The target is a bacterial sterol-binding protein.

Target sequence: MDNFLTAEWVERYRLHWNEQSELLQGLKGFSALIEYGWEDGSKPSAFLLVEDGRAIAAGWGEAPGKPVFVMKASAENWRRLREGTLSGRAALLTKKLKFQGSMITAMKYMGPFEKSIALLSAV

Starting minibinder sequence: MSVAERVAEYRRLFAEFVRRERASARERWRRRPATAEEIREYEEGLAEFGREHRRHVREMLRAGQ

Co-folded model of the target and the binder:
């Protein structure tokens, strides 16, 4: 396992997110504090603050506020998501990606959401 | 937005989610065929997802939200 979901990783992820015009445009109107975590709680979570589609802050360890969306998975399932062998939609429906938050909102933004999942491997 | 409008939007989003996911699974499995167990797990997930969504619709209608 590399440095996935570390403080360094989530800051690089934030910078790369802001380079993706499809995310910025597709997520206009979307504002949320997002938590990315480990299903078993073995390691601290990473946090991304998105405002109107832009990733304006990254955090790690302690939540900087109450997350609106929480996504947690096992190390194996995070690996599958990053490698593209498990899609975001498939992960949600089979509970391999544990999700807390508005599912209606997630489905509304599913296209950009899947692009953000694809971005996990590019950092 | 009225309850009816919220339910209609939810049903459309659910149908689109399922349609796109089934298309995506067919493409993934064309490239790397799934085992019988993987297919069973997948179909069980879709069935449970459908039950959860139908339950949510009933709750929306009952609550007037």
């Amino acid at each position: 396992m590399d440095n996935f979901l570390t403080a360094e990783w989530v800051e690089r992820y934030r910078l790369h997110w802001n380079e993706q015009s499809e995310l910025l445009q597709g997520l206009k109107g979307f504002s949320a504090l997002i938590e990315y975590g480990w299903e078993d709680g073995s390691k601290p979570s990473a946090f991304l603050l998105v405002e109107d589609g832009r990733a304006i802050a990254a955090g790690w360890g302690e939540a900087p506020g109450k997350p609106v969306f929480v996504m947690k998975a096992s190390a194996e399932n995070w690996r599958r998501l990053r490698e593209g062998t498990l899609s975001g939609r498939a992960a949600l429906l089979t509970k391999k990606l544990k999700f807390q938050g508005s599912m209606i909102t997630a489905m509304k933004y599913m296209g950009p959401f899947e692009k953000s999942i694809a971005l996990l491997s590019a950092v | 937005m009225s309850v009816a409008e919220r339910v209609a939007e939810y049903r459309r989003l659910f149908a689109e989610f399922v349609r796109r996911e089934r298309a995506s699974a067919r493409e993934r499995w064309r490239r790397r065929p799934a085992t019988a167990e993987e297919i069973r797990e997948y179909e069980e997930g879709l069935a449970e997802f459908g039950r959860e969504h139908r339950r949510h619709v009933r709750e929306m209608l009952r609550a007037g939200q």

All structures here, and all verdicts on whether a substitution strengthens, weakens or preserves binding, are computed rather than measured.

Problem: Leu46, in the binder's second helix, rests against target Leu93. Is it correct to say that the L46E candidate outperforms the starting design in predicted binding?

Solution: Correct; it is predicted to bind better, and L46E is carried forward. Glu46 still meets target Leu93, plausibly through the nonpolar stem of its longer side chain. Binder Tyr42 gains contact with that leucine, while binder Phe17 trades it for target Leu92. Binder Glu21 also leaves it, and binder Arg28 loses its hydrogen bond to target Ser87. These mixed shifts give no single explanation for the gain.

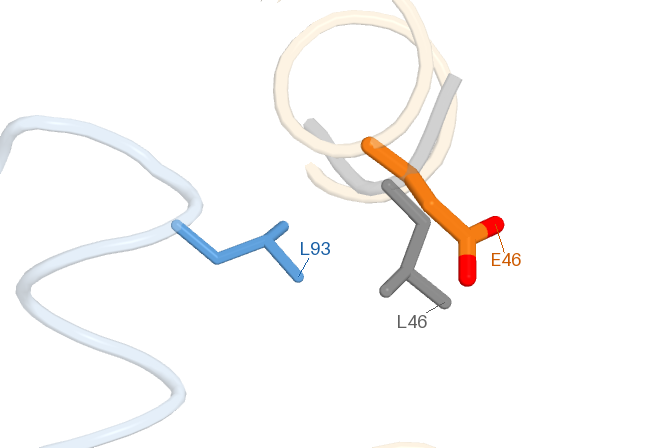
L46E beside target Leu93, with the old side chain in gray, the new one in orange and the target's residues in blue. Dashes in these pictures mark polar contacts in a single prediction; some don't hold up in repeat predictions, and the text doesn't count them.

Problem: Phe17, in the binder's first helix, nestles among target Arg89, Leu92, Met107 and Met110. If F17M were made, would binding suffer?

Solution: Yes, predicted binding would suffer badly, so Phe17 stays. The candidate cannot be placed reliably on the target. Methionine is also hydrophobic, but its slim, flexible chain probably cannot fill this patch as a broad, rigid ring does.

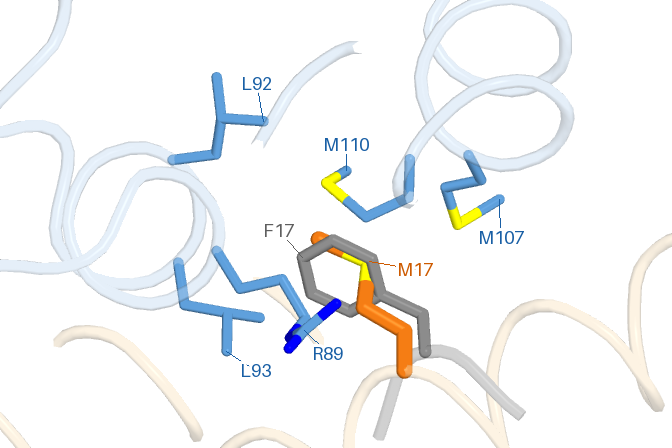
F17M among target Arg89, Leu92, Leu93, Met107 and Met110.

Problem: On the binder's first helix, Phe14 touches target Met107, and Phe17 touches target Arg89, Leu92, Met107 and Met110. Does F14V/F17L disrupt association with the target?

Solution: Yes, modelled association is severely disrupted, and neither substitution is kept. No dependable bound structure emerges. Replacing two rings with smaller aliphatic groups likely leaves gaps around target Met107, though the blame cannot be divided between the substitutions.

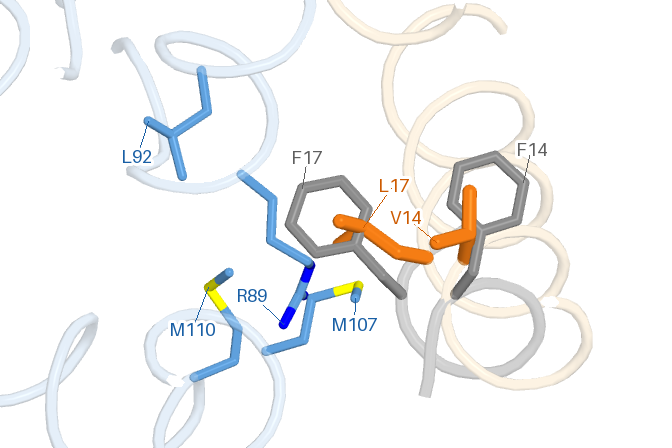
F14V/F17L with target Arg89, Leu92, Met107 and Met110.

Problem: Glu41, in the binder's second helix, forms a salt bridge with target Lys96. Would E41T likely compromise the binder's hold?

Solution: Yes, the predicted hold is far weaker, with no clear binding position, and Glu41 remains. Threonine is short and neutral, so loss of the charge pair is a likely cause. Its branched side chain is also less suited to a helix.

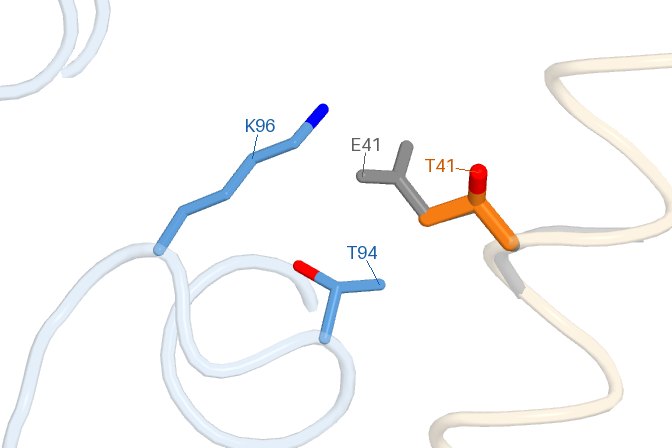
E41T near target Thr94 and Lys96.

Problem: Gly45, in the binder's second helix, only grazes target Leu93 and Thr94. Would you expect G45W to help this binder engage the target?

Solution: No, it is expected to hinder engagement greatly, and the glycine stays. How this candidate would sit on the target is uncertain. Having no side chain may be what lets the helix approach closely here, and a bulky tryptophan would probably collide with the target.

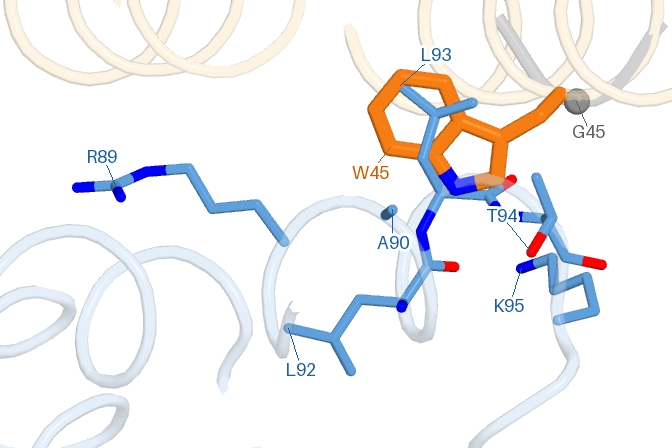
G45W overlaid on the earlier design's pose, with target Arg89, Ala90, Leu92, Leu93, Thr94 and Lys95.

Problem: Leu13, in the binder's first helix, lies against target Ile104, Met107 and Lys108. Is it correct to say that the L13Q candidate outperforms the best design so far?

Solution: Incorrect; its computed binding is much poorer, and Leu13 is retained. No convincing complex is found. Glutamine would put a polar amide against hydrophobic side chains and the lysine's carbon stem, probably giving up water without finding good hydrogen bonds in return.

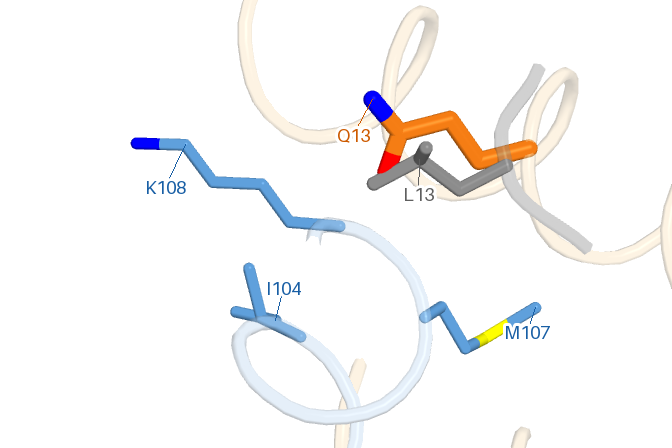
L13Q facing target Ile104, Met107 and Lys108.

Problem: Phe14, in the binder's first helix, leans on target Met107. If F14H were made, would binding suffer?

Solution: No, predicted binding would actually improve, and F14H joins L46E in the best design so far. His14 touches the same methionine, so the contacts do not explain the gain. One possibility is that a smaller, more polar ring fits the surroundings better while still offering a flat face.

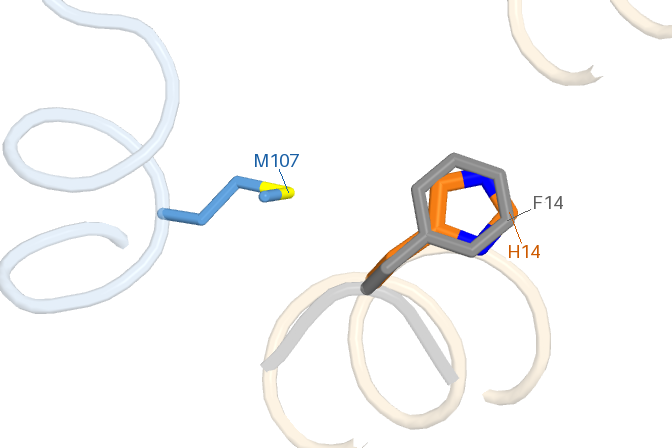
F14H next to target Met107.

Problem: Gly64, at the end of the binder's second helix, has no lasting contact with the target. Does G64A disrupt association?

Solution: No, modelled association is essentially unaffected, and the substitution is not adopted. Ala64 makes no consistent contact either, which likely explains why it matters little. Binder Phe49 picks up a contact with target Leu93, without evident benefit.

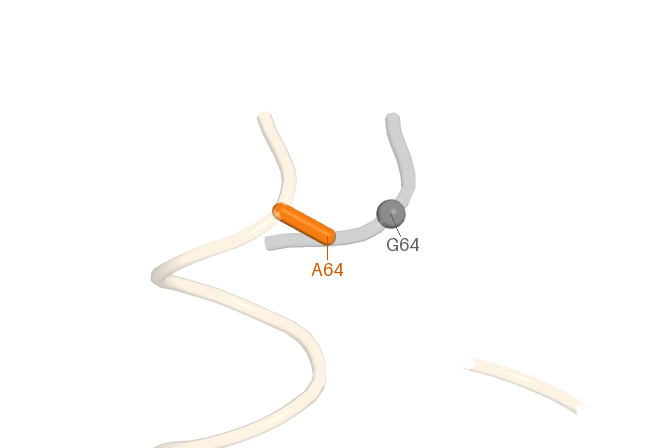
G64A, with no target residue near enough to be drawn.

Problem: Arg28, in the binder's first helix, now just brushes target Ser87 and Ala90. Would R28L likely compromise the binder's hold?

Solution: Yes, the computed hold weakens sharply, so Arg28 stays. The candidate has no trustworthy placement, and the arginine's light contacts do not account for so large a loss. A long, charged side chain may suit this edge of the interface, or support the binder's own fold, in a way leucine cannot.

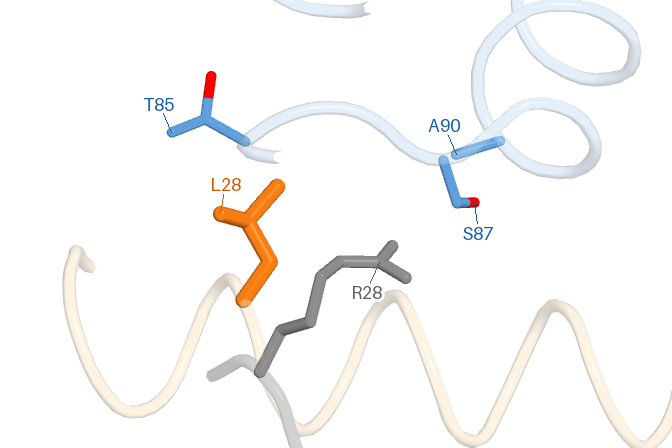
R28L near target Thr85, Ser87 and Ala90.

Problem: The binder's second helix skims target Leu93 and Thr94 at its own Gly45. Would you expect G45F to help engagement?

Solution: No, predicted engagement is much worse, with no reliable bound arrangement, and the candidate is dropped. Phenylalanine could be a good partner for a leucine, but, as with tryptophan, there seems to be no room for the ring.

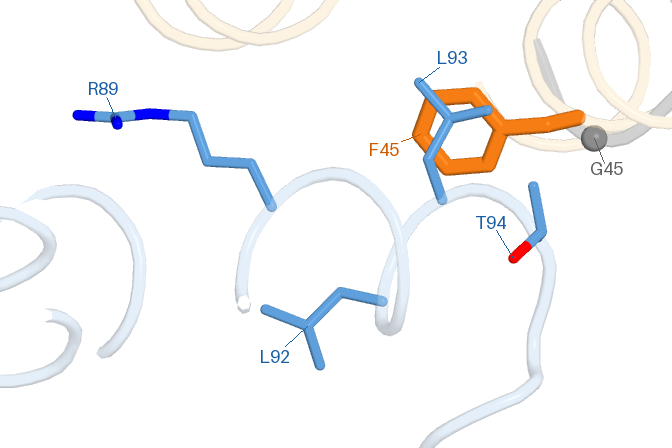
G45F overlaid on the earlier design's pose, with target Arg89, Leu92, Leu93 and Thr94.

Problem: Binder Glu41 pairs its negative charge with Lys96 on a target loop. Is it correct to say that the E41Y candidate outperforms the best design so far?

Solution: Incorrect; it is predicted to underperform by a wide margin, and Glu41 is kept. Its position on the target is unresolved. Both small threonine and large tyrosine fare badly here, which suggests that charge matters more than size.

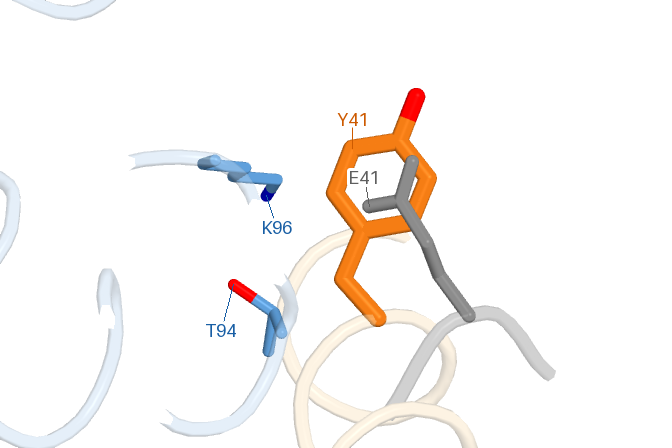
E41Y near target Thr94 and Lys96.

Problem: On the binder's second helix, Tyr42 contacts target Leu93 and Phe49 contacts target Met103. If Y42H/F49L were made, would binding suffer?

Solution: No, binding is predicted to improve, and both substitutions are carried forward. His42 stays against target Leu93, while Leu49 meets target Leu93 and Met107 in place of Met103. Binder Tyr10 and His14 lose their packing with target Met107, as does binder Glu46 with target Leu93. Leucine may fit well enough between the two hydrophobic residues to offset those losses, but neither substitution can be credited alone.

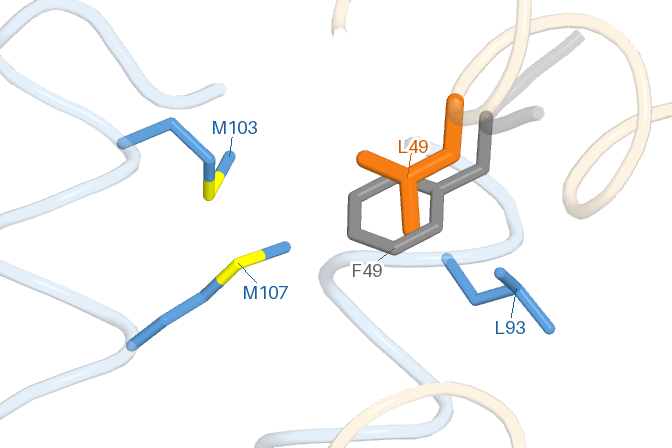
F49L with target Leu93, Met103 and Met107.

Problem: Glu43, in the binder's second helix, makes no persistent contact with the target. Does E43R disrupt association?

Solution: No, computed association stays about the same, and the best design so far keeps Glu43. Arg43 finds no regular partner on the target either. The position probably faces solvent, where even a reversal of charge is tolerated.

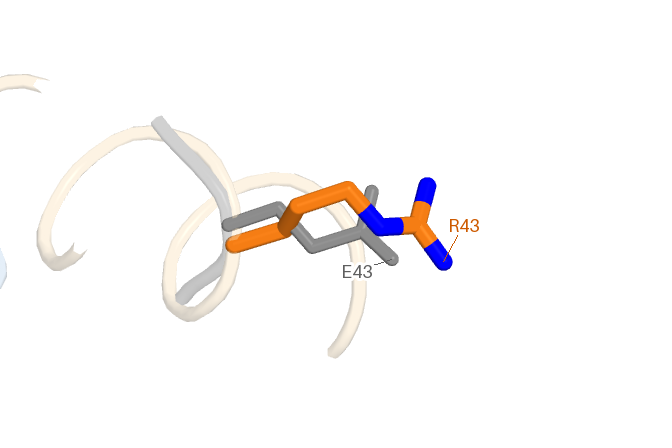
E43R, with no target residue close enough to show.

Problem: Glu46, in the binder's second helix, now makes only glancing contact with target Leu93. Would E46D likely compromise the binder's hold?

Solution: Yes, the modelled hold is heavily compromised, with no credible complex, and the substitution is rejected. Aspartate keeps the charge but is one carbon shorter, so it offers less reach and less nonpolar surface. It is also a poorer helix former. These differences may contribute, since the faint contact alone hardly explains the drop.

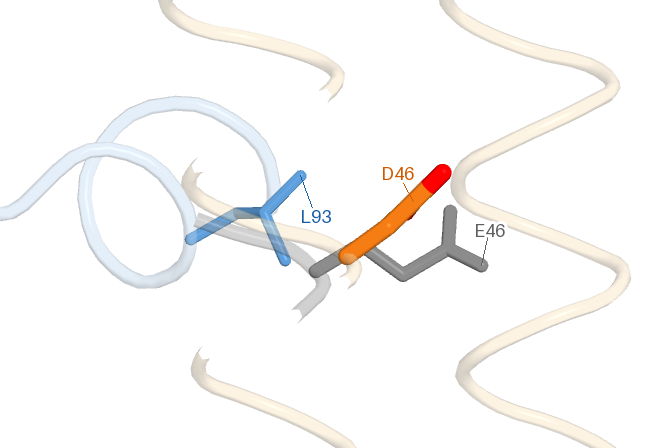
E46D overlaid on the earlier design's pose, beside target Leu93.

Problem: On the binder's second helix, Gly45 lightly touches target Leu93, and Glu52 forms a salt bridge with target Lys95. Would you expect G45V/E52D to help engagement?

Solution: No, it is predicted to hinder engagement severely, and neither substitution is kept. The binding position becomes uncertain. Valine may crowd the close approach at position 45, and aspartate may fall short of the lysine. Either or both could be responsible.

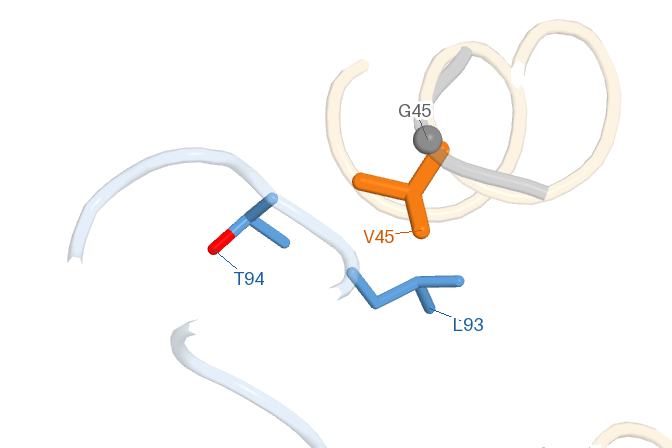
G45V overlaid on the earlier design's pose, with target Leu93 and Thr94.

Problem: Binder Glu46 lies just within reach of target Leu93. Is it correct to say that the E46F candidate outperforms the best design so far?

Solution: Correct; its predicted binding is better, and E46F is adopted. Phe46 packs against target Leu93, plausibly because its ring spans the gap and presents a broad nonpolar face. Reach fits this position's results better than hydrophobicity alone: glutamate improves on the shorter leucine, aspartate falls far behind glutamate, and phenylalanine supplies both length and surface.

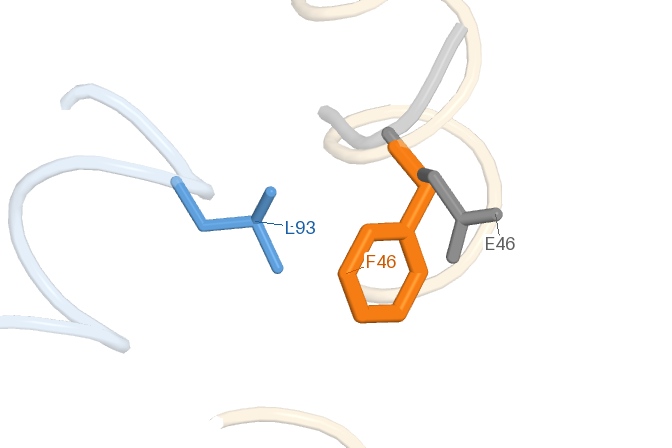
E46F beside target Leu93.

The best design overall carries F14H/Y42H/L46F/F49L. It is predicted to bind far better than the starting design, and its interface is modelled with confidence.

Final sequence: MSVAERVAEYRRLHAEFVRRERASARERWRRRPATAEEIREHEEGFAELGREHRRHVREMLRAGQ

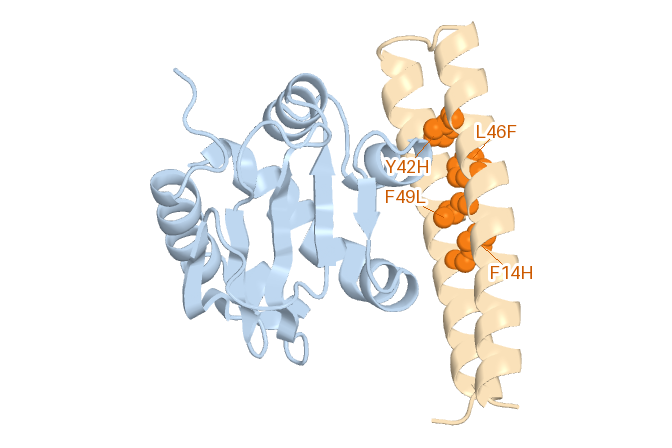
The whole final complex, with the target in pale blue, the binder in pale orange and the side chains that differ from the start as orange spheres.

The predictions favor a binder that covers the hydrophobic patch around target Leu93 and Met107. On the binder's first helix, this calls for a nonpolar Leu13 against target Met107 and Lys108, and an aromatic Phe17 among target Arg89, Leu92, Leu93, Met107 and Met110. Histidine is preferred to phenylalanine at binder position 14, which meets target Met107 again in the final model. On the second helix, the binder does best with the far-reaching ring of Phe46 and with His42 and Leu49, tested only as a pair, all gathered around target Leu93.

Beside this patch, the predictions favor glutamates at binder positions 41 and 52, paired with target Lys96 and Lys95, although the evidence for position 52 is less direct. They also favor keeping binder Gly45 and Arg28. The binder substitutions to avoid are those that add bulk at 45, remove the ring at 17, make 13 polar, take the charge from 41 or 28, or shorten 46 to aspartate. Those tried at 43 and 64, away from the target, make little predicted difference.